# Designing an antibody Fv against a Streptomyces NIPSNAP family protein

The target is a NIPSNAP family protein from Streptomyces.

Target sequence: MITCVVEYVIDSAKIETFERFGRRWMELVGRHGGTHHGYFLPGEGASDKALALFSFPSLAVYEEYRALFGKDPEFIEADRIRDESGCVLRYERTFMRPLLPDAS

Starting Fv, numbered sequentially along each chain: VH: EVQLQESGPSLVKPSQTLSLTCSVTGVRSPFWEVNWIRKFPGNKFEYMGYIEGEGDPEYNPSLKSRISFTRDTSKNQFYLKLNSVTTEDTATYYCAIDGLQIWGAGTTVTVSS VL: DVVMTQSPVSLPVSLGDQASISCRSSQSLVNRIGENLLHWFLQKPGQSPKLLIYKASNRVSGVPDRFSGSGSGTDFTFKISRVEAEDLGVYFCFQYLRGFITFGGGTKLEIK

Computed backbone of the complex, before any changes:
């Protein structure tokens, strides 16, 4: 299992648009074999940081998902929410090995 | 409307480095994924790879040892370098976005001594 | 790598005829959600490539309805119901399911 961690710097004046972007991506990740652990939005205090975490069961499933970026019309449309609004100023994607609590 | 234009030399000598620029104009995004494709004589297309907004390139394994993609976000320009060219690299080079829906006009590069 | 094979290489037609082009892949192009990641584009002489069909059967916005695509798995067909002069050029299939994008060898649609 591999977890993708995305750290965003967002335009806080456009938080509602960023939320729409996040909801669309949670749907796409779930459809393509991933588990989205959620978007974590600014609370009180800091206003411009957000975090998204999602996992894939294998590198093979992740590679199929990744191959759609910039090519698949639904992925392109989801990214246009970010791109046309400017709600994301920058982001960094990091891949990690998850250490999760036992579900039993 | 978004437009793409490739530019660079039309003639490169064998063993040199081919350098091309893709310029994107119109509605802008710092996160555009730009694909590089070439068409050989005889209507054979080869996908070379892509680069996305934070400069994370992905290369066709057949070219990985010789190719690099970079970008200048402030200029909305994307760059291709292909090292150690041979006559087999003679092709028309394209950049494309939006799932290969929007292509540049292409630039023809001849590798010849 | 996924090998894409198109047939025929050349397709002579009369204006108003139906045209049919075949594309076969060396591996299934069906993704986990049942979509076929096979696409079609046209390159006319002296012009940039133009995407016509994505995911086997979906027309790009603005593409006339005389163009259609069908098929699944490894076997795909592109059709023009009534060929017009503006449809002449070279048609290509391509895929983006596994590895890097790979292209068919092209089918030249030309007047008899």
């Amino acid at each position: 299992m591999i977890t993708c961690v995305v750290e965003y710097v967002i335009d806080s004046a456009k938080i509602e648009t960023f939320e729409r972007f996040g909801r669309r991506w949670m749907e796409l990740v779930g459809r393509h074999g991933g588990t989205h652990h959620g978007y974590f939005l600014p609370g009180e205090g800091a206003s411009d940081k957000a975090l998204a975490l999602f996992s894939f069961p294998s590198l093979a499933v992740y590679e199929e998902y990744r191959a759609l970026f910039g090519k698949d019309p639904e992925f392109i449309e989801a990214d246009r929410i970010r791109d046309e609004s400017g709600c994301v100023l920058r982001y960094e994607r990091t891949f990690m090995r998850p250490l999760l609590p036992d579900a039993s | 409307e978004v437009q793409l234009q490739e530019s660079g030399p039309s003639l490169v000598k064998p063993s040199q480095t081919l350098s091309l620029t893709c310029s994107v104009t119109g509605v802008r995004s710092p996160f555009w994924e730009v694909n590089w494709i070439r068409k050989f004589p005889g209507n054979k297309f080869e996908y070379m790879g892509y680069i996305e907004g934070e400069g994370d390139p992905e290369y066709n394994p057949s070219l990985k040892s010789r190719i690099s993609f970079t970008r200048d976000t402030s200029k909305n320009q994307f760059y291709l370098k292909l090292n150690s060219v041979t006559t087999e690299d003679t092709a028309t080079y394209y950049c494309a976005i939006d799932g290969l829906q929007i292509w540049g006009a292409g630039t023809t590069v001849t590798v010849s001594s | 790598d996924v090998v894409m094979t198109q047939s025929p290489v050349s397709l002579p037609v009369s204006l108003g005829d139906q045209a049919s082009i075949s594309c076969r892949s060396s591996q299934s192009l069906v993704n986990r959600i049942g979509e076929n990641l096979l696409h079609w584009f046209l390159q006319k002489p002296g012009q940039s490539p133009k995407l016509l069909i994505y995911k086997a059967s979906n027309r790009v916005s603005g593409v006339p309805d005389r163009f259609s695509g069908s098929g699944s798995g490894t076997d795909f067909t592109f059709k023009i119901s009534r060929v017009e002069a503006e449809d002449l050029g070279v048609y290509f299939c391509f895929q983006y399911l596994r590895g890097f994008i790979t292209f068919g060898g092209g089918t030249k649609l030309e007047i008899k």

Every structure and binding outcome described here comes from computational prediction, not measurement.

## Trial 1

Light-chain tyrosine 96 is changed to phenylalanine. In CDR-L3, the tyrosine rests against target Leu68 and Lys71. For binding to the target, the substitution is predicted to be inconsequential, so the starting design remains the parent sequence.

Phe96 still touches Lys71 but leaves Leu68, and heavy-chain Glu33 and Tyr50 lose their contacts with target Arg66. The hydroxyl appears dispensable when the ring remains.

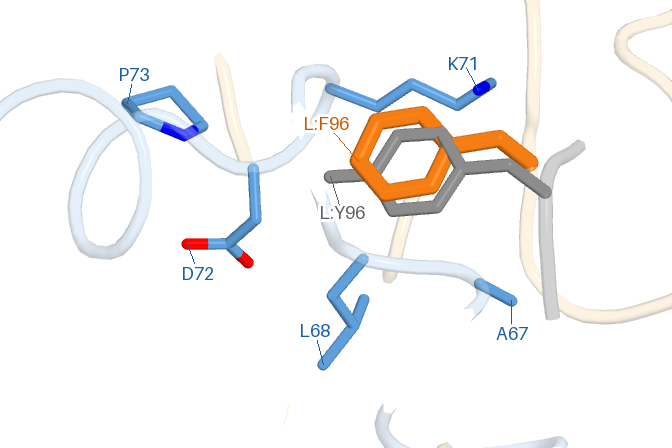
Light-chain tyrosine 96 (gray) to phenylalanine (orange), with target residues including Leu68, Lys71 and Asp72 in blue. Here and below, any dashes link polar atoms that lie close in one sampled model; some don't hold up in repeat predictions, and the text doesn't count them.

## Trial 2

This trial combines heavy-chain glycine 99 to tyrosine with light-chain glutamate 35 to isoleucine. Gly99, in CDR-H3, shares a backbone hydrogen bond with target Gly70, while Glu35, in CDR-L1, lies near the like-charged target Asp72 and Glu74. In the predictions, the variant behaves as a severely compromised binder and is dropped.

No reliable binding arrangement emerges. A bulky ring may not fit where the backbones meet, outweighing any relief of charge repulsion, but either substitution could be responsible.

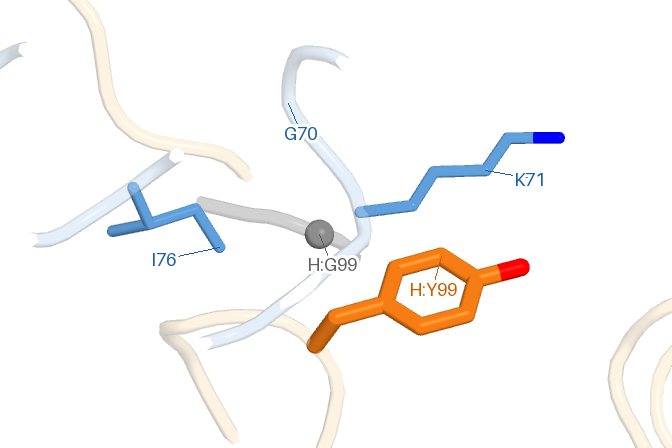
Heavy-chain glycine 99 to tyrosine, with target Gly70, Lys71 and Ile76.

## Trial 3

Heavy-chain aspartate 98 is changed to isoleucine. This CDR-H3 aspartate touches target Ile76 and forms a salt bridge with Arg80. Relative to the parent sequence, the substitution makes the predicted interaction neither stronger nor weaker, and it is not kept.

Ile98 retains the Ile76 contact without the salt bridge. Light-chain Tyr96 gains a hydrogen bond to target Asp72, while heavy-chain Tyr50 separates from target Arg66. Nonpolar packing and the new bond may offset the losses.

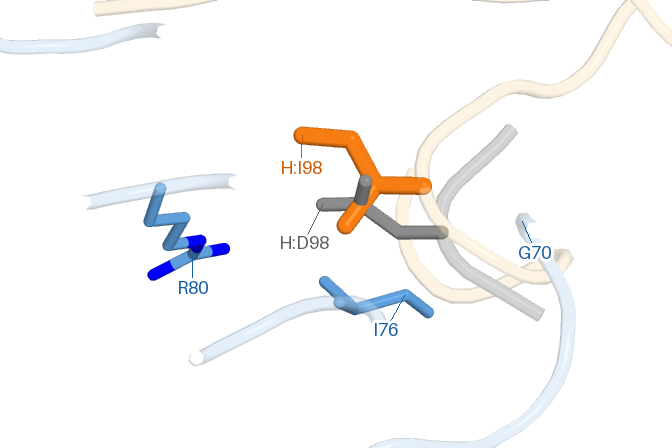
Heavy-chain aspartate 98 to isoleucine, with target Ile76 and Arg80.

## Trial 4

Heavy-chain asparagine 35 to histidine is paired with light-chain tyrosine 96 to asparagine. Asn35, in CDR-H1, only grazes target Lys71, whereas Tyr96 lies against both Leu68 and Lys71. For this variant, the interface is predicted to bind far worse, and the parent sequence stands.

The modelled complex is too uncertain to assign contacts. Removing the ring could cost packing, and the larger histidine could crowd Lys71, but the effects cannot be separated.

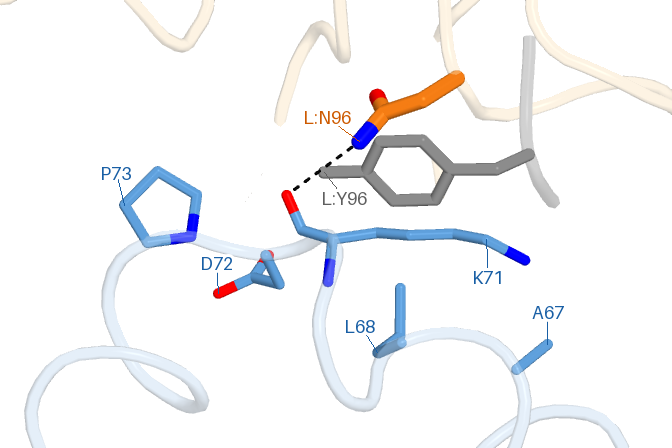
Light-chain tyrosine 96 to asparagine, with target Leu68, Lys71 and Asp72.

## Trial 5

The substitutions are heavy-chain glutamate 33 to phenylalanine and light-chain leucine 37 to glutamine. Glu33, in CDR-H1, forms a salt bridge with target Arg66, touches Phe69 and Gly70, and hydrogen-bonds to the Gly70 backbone. Leu37, in CDR-L1, meets target Leu68. If both are introduced, binding is expected to stay about the same, so neither is retained.

Phe33 still covers Phe69 and Gly70 without the polar bonds, Gln37 only brushes Leu68, and heavy-chain Tyr50 loses its packing against target Arg66. Either the lost contacts contribute little or the new ring compensates.

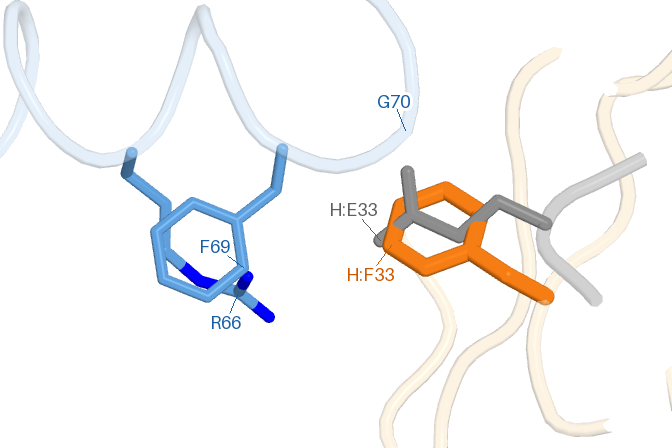
Heavy-chain glutamate 33 to phenylalanine, with target Arg66, Phe69 and Gly70.

## Trial 6

Heavy-chain phenylalanine 31 to serine accompanies light-chain tyrosine 96 to phenylalanine. Phe31, in CDR-H1, sits among target Arg82, Val88, Arg90 and Tyr91, and Tyr96 touches target Leu68 and Lys71. For binding, the pair is predicted to be harmful and is discarded.

The Fv cannot be placed with confidence. Since Phe96 alone makes little difference in trial 1, suspicion falls on serine, which is probably too small to replace the ring's packing.

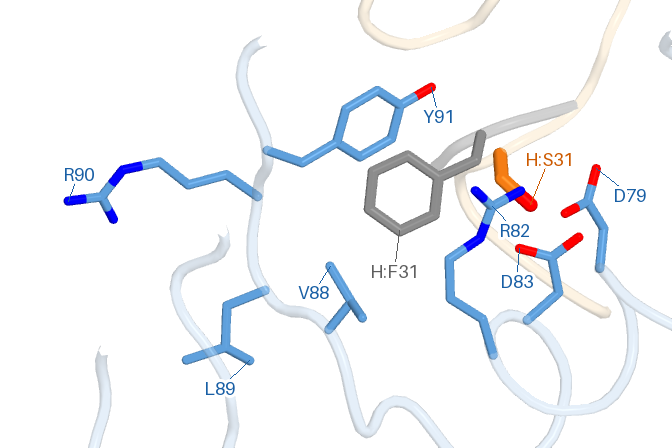
Heavy-chain phenylalanine 31 to serine, laid onto the parent's pose, with target Arg82, Val88, Arg90 and Tyr91.

## Trial 7

This trial joins heavy-chain aspartate 98 to leucine with light-chain lysine 55 to methionine. Asp98 touches target Ile76 and pairs with Arg80, while Lys55, in CDR-L2, pairs with target Asp72. The variant behaves as a much poorer binder in the predictions and is not carried forward.

There is no dependable structure to inspect. Both salt bridges become impossible, and the tolerance of isoleucine at heavy-chain 98 suggests that losing Lys55 matters more. Leucine has a different shape, however, so this remains uncertain.

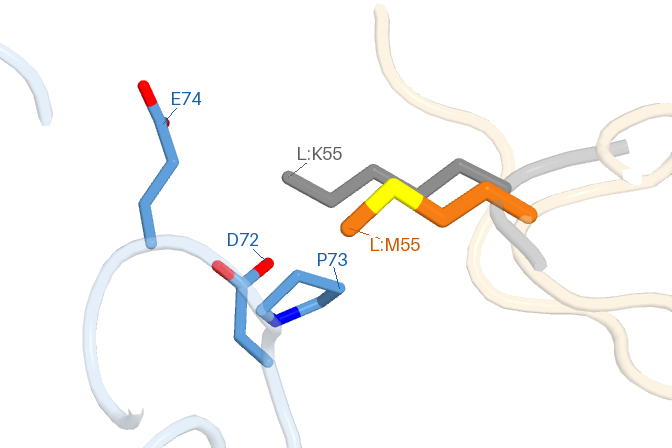
Light-chain lysine 55 to methionine, with target Asp72, Pro73 and Glu74.

## Trial 8

CDR-L1 receives two light-chain substitutions, arginine 32 to tyrosine and leucine 37 to tyrosine. Arg32 touches target Val61 and forms a salt bridge with Glu64, and Leu37 contacts target Leu68. Relative to the parent sequence, the pair makes the computed interaction weaker and is set aside.

The prediction does not settle on a binding mode. A lost charge pair, crowding near Leu68, or both could account for the decline.

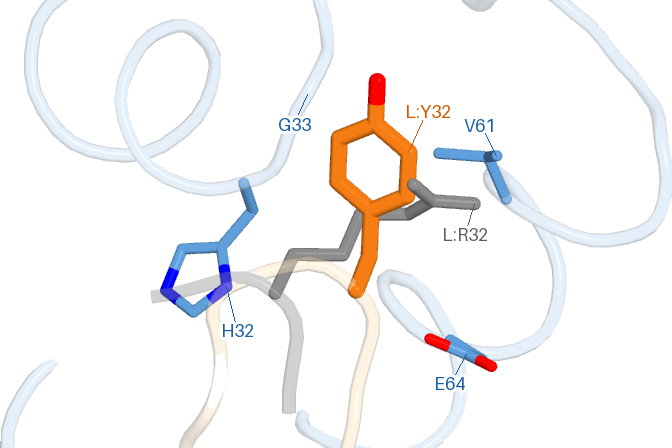
Light-chain arginine 32 to tyrosine, with target His32, Val61 and Glu64.

## Trial 9

Heavy-chain phenylalanine 31 to asparagine is combined with light-chain tyrosine 96 to phenylalanine. Phe31 contacts target Arg82, Val88, Arg90 and Tyr91, and Tyr96 contacts target Leu68 and Lys71. This variant's interface is predicted to bind worse, leaving the parent sequence unchanged.

No trustworthy contacts are available. As in trial 6, replacing the heavy-chain ring with a small polar group is the likelier cause.

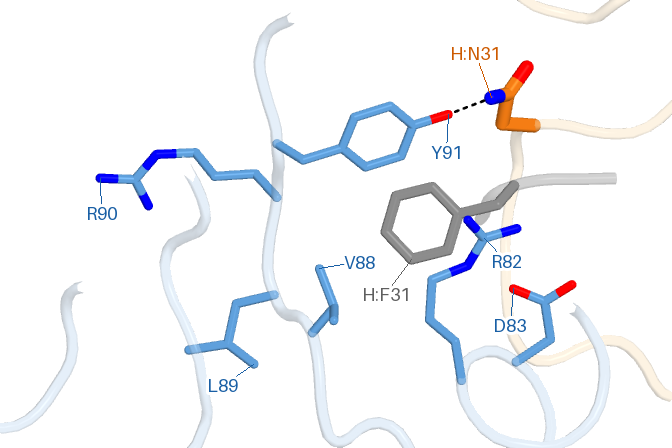
Heavy-chain phenylalanine 31 to asparagine, with target Arg82, Val88, Arg90 and Tyr91.

## Trial 10

Heavy-chain phenylalanine 31, which occupies the patch around target Val88 and Tyr91, is changed to asparagine on its own. If this substitution is introduced, binding is expected to weaken, so Phe31 stays.

The placement of the Fv is again uncertain. Asparagine alone is enough to cause a decline, which suggests that this patch needs a broad nonpolar surface against its valine, tyrosine and arginine side chains.

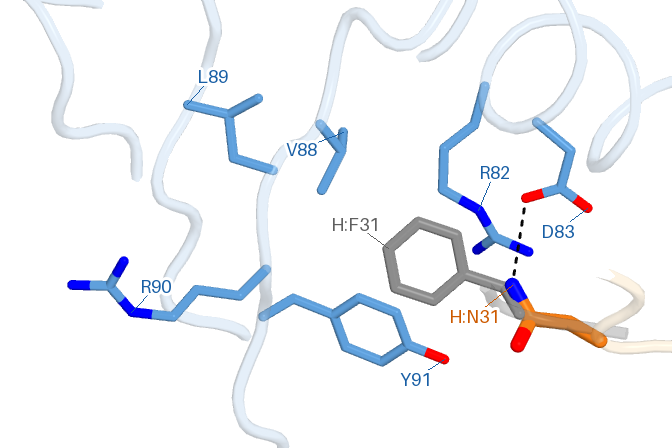
Heavy-chain phenylalanine 31 to asparagine, with target Arg82, Asp83 and Val88 through Tyr91.

## Trial 11

Light-chain tyrosine 96, which lies against target Leu68 and Lys71, is changed to lysine. For binding to the target, the substitution is predicted to be very harmful and is rejected.

No convincing complex results. Because phenylalanine is tolerated here, loss of the aromatic ring is a plausible cause, perhaps compounded by placing a positive charge beside target Lys71.

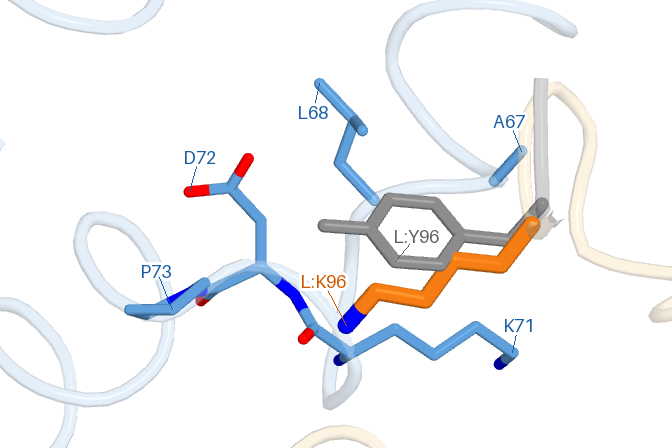
Light-chain tyrosine 96 to lysine, laid onto the parent's pose, with target Leu68, Lys71 and Asp72.

## Trial 12

Light-chain isoleucine 101 is changed to aspartate. The isoleucine, in CDR-L3, leans against target Lys71. The variant is predicted to behave as an improved binder and becomes the parent sequence.

Asp101 forms a salt bridge with Lys71. Heavy-chain Tyr50 shifts from target Arg66 to Lys71, light-chain His39 meets target Pro73, and light-chain Tyr96 hydrogen-bonds to target Asp72. Heavy-chain Glu52 loses its salt bridge with target Arg93. The gain probably comes from giving the lysine a countercharge, since enclosing a charged group without a partner is costly.

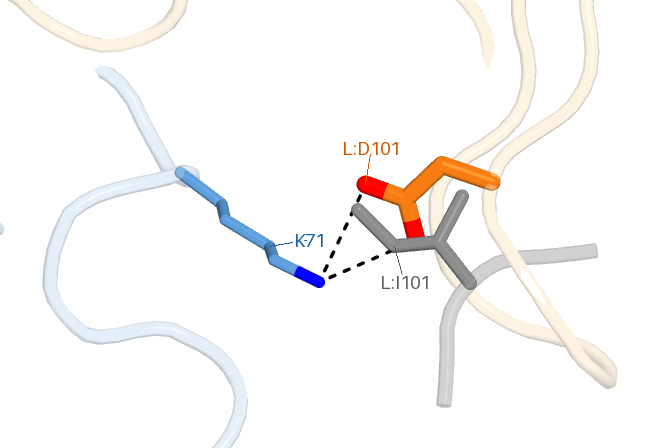
Light-chain isoleucine 101 to aspartate, with target Lys71.

## Trial 13

Light-chain arginine 32, which forms a salt bridge with target Glu64, is changed to glutamine. Relative to the parent sequence, this makes the predicted interaction weaker, and the arginine is retained.

Gln32 touches target Val61 and Glu64 and hydrogen-bonds to Glu64 through both backbone and side chain. Contacts around target Leu68, Lys71 and Pro73 also rearrange. Neutral hydrogen bonds apparently do not replace the charge pair, a reading that also fits trial 8.

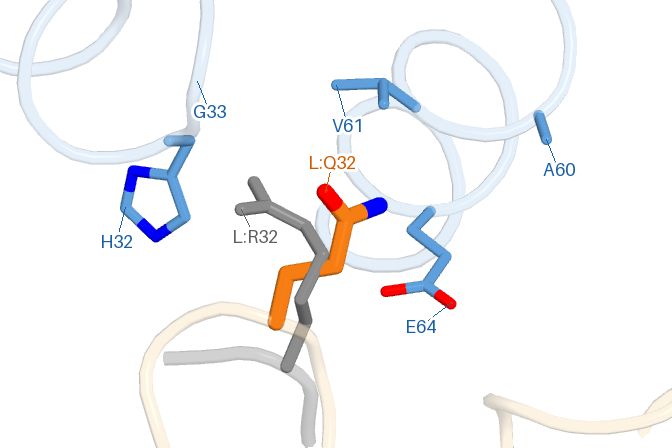
Light-chain arginine 32 to glutamine, with target Val61 and Glu64.

## Trial 14

The light-chain substitutions are tyrosine 54 to valine and phenylalanine 100 to histidine. Framework Tyr54 rests on target Pro73, while Phe100, in CDR-L3, has no consistent target contact. For this variant, the interface is predicted to bind better, and both substitutions enter the parent sequence.

Val54 still touches Pro73, and His100 makes no lasting contact. Heavy-chain Asn35 gains a hydrogen bond to the target Gly70 backbone. Heavy-chain Tyr47 replaces Tyr50 against target Lys71, and Tyr50 again hydrogen-bonds to target Arg66. Heavy-chain Asp98 leaves target Ile76, and light-chain His39 leaves target Pro73. The substituted residues' own contacts do not explain the gain, which may reflect a small resettling of the Fv.

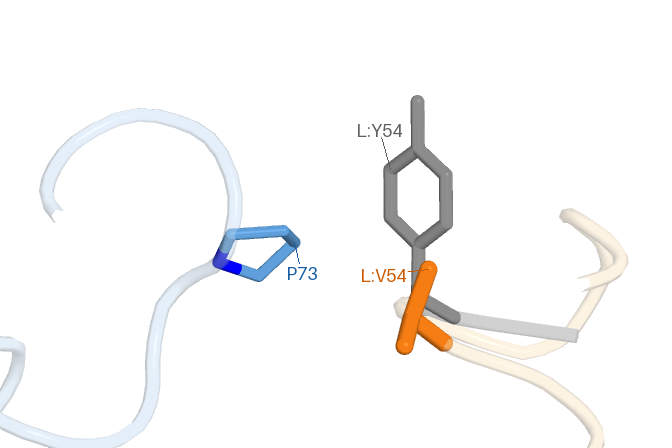
Light-chain tyrosine 54 to valine, with target Pro73.

## Trial 15

Heavy-chain phenylalanine 31 to tyrosine is paired with light-chain tyrosine 96 to threonine. Phe31 now contacts target Arg82 and Val88 through Tyr91. Tyr96 touches target Leu68, Lys71 and Asp72, hydrogen-bonding to the last. If both are introduced, binding is expected to weaken greatly, so the parent sequence is kept.

The bound arrangement is unresolved. Loss of the ring at light-chain 96 fits the earlier trials, though the added hydroxyl at heavy-chain 31 may also contribute.

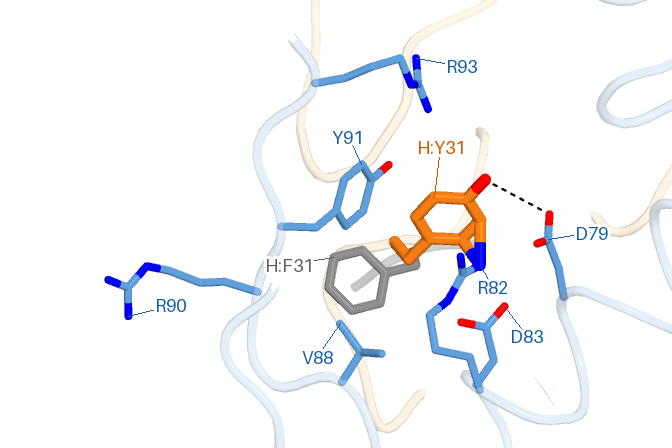
Heavy-chain phenylalanine 31 to tyrosine, with target Arg82, Val88, Arg90 and Tyr91.

## Trial 16

Light-chain isoleucine 33 to asparagine accompanies light-chain arginine 98 to glycine. Ile33, in CDR-L1, lies against target Arg31 and His32, while Arg98, in CDR-L3, has no stable target contact. For binding, the pair is predicted to be beneficial and is carried forward.

Asn33 hydrogen-bonds to the backbone of target Arg31, and Gly98 lightly brushes target Ala67. The new bond may help, as may removing a bulky positive side chain from CDR-L3, but neither substitution is tested alone.

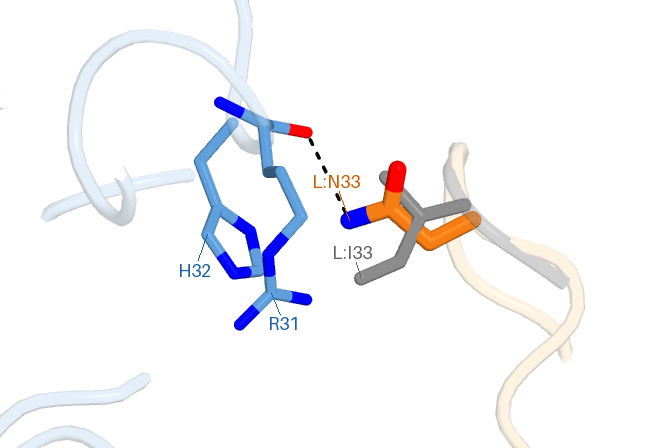
Light-chain isoleucine 33 to asparagine, with target Arg31 and His32.

## Final design

The best design comes from trial 16. It is predicted to bind far better than the start, with a confidently modelled interface. All its substitutions are in the light chain: isoleucine 33 to asparagine, tyrosine 54 to valine, arginine 98 to glycine, phenylalanine 100 to histidine and isoleucine 101 to aspartate.

Final Fv: VH: EVQLQESGPSLVKPSQTLSLTCSVTGVRSPFWEVNWIRKFPGNKFEYMGYIEGEGDPEYNPSLKSRISFTRDTSKNQFYLKLNSVTTEDTATYYCAIDGLQIWGAGTTVTVSS VL: DVVMTQSPVSLPVSLGDQASISCRSSQSLVNRNGENLLHWFLQKPGQSPKLLIVKASNRVSGVPDRFSGSGSGTDFTFKISRVEAEDLGVYFCFQYLGGHDTFGGGTKLEIK

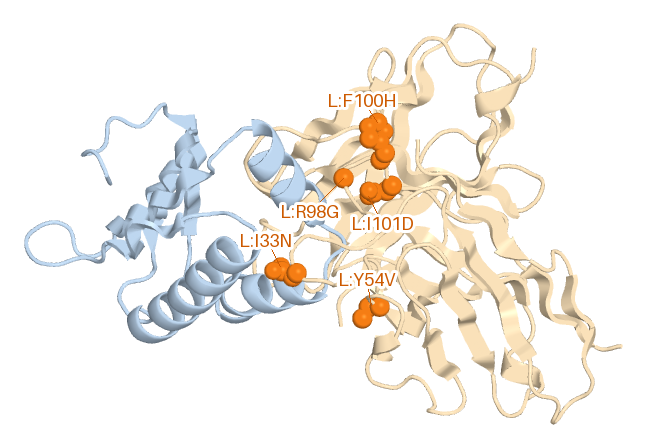
The final complex, with the target in pale blue, the binder in pale orange and side chains that differ from the start as orange spheres.

## What this target wants from a binder

The predictions favor an interface centered on target Leu68 through Glu74, with aspartate at light-chain 101 to pair with Lys71 and tyrosine or phenylalanine at light-chain 96 alongside it. On either side, they favor heavy-chain Phe31 against the patch around target Val88 and Tyr91, and light-chain Arg32 opposite target Glu64.

A positive charge at light-chain 55, facing target Asp72 and Glu74, also appears useful, though the evidence is indirect. Light-chain Val54 with His100, and Asn33 with Gly98, are supported only as pairs. Heavy-chain 33 and 98 look more permissive, since each loses a salt bridge in a variant with about the same predicted binding.

The predictions disfavor small polar residues at heavy-chain 31, nonaromatic residues at light-chain 96 and loss of the charge at light-chain 32. Extra bulk at heavy-chain 35 or 99, near target Gly70 and Lys71, also warrants caution, although each is tested only alongside another substitution.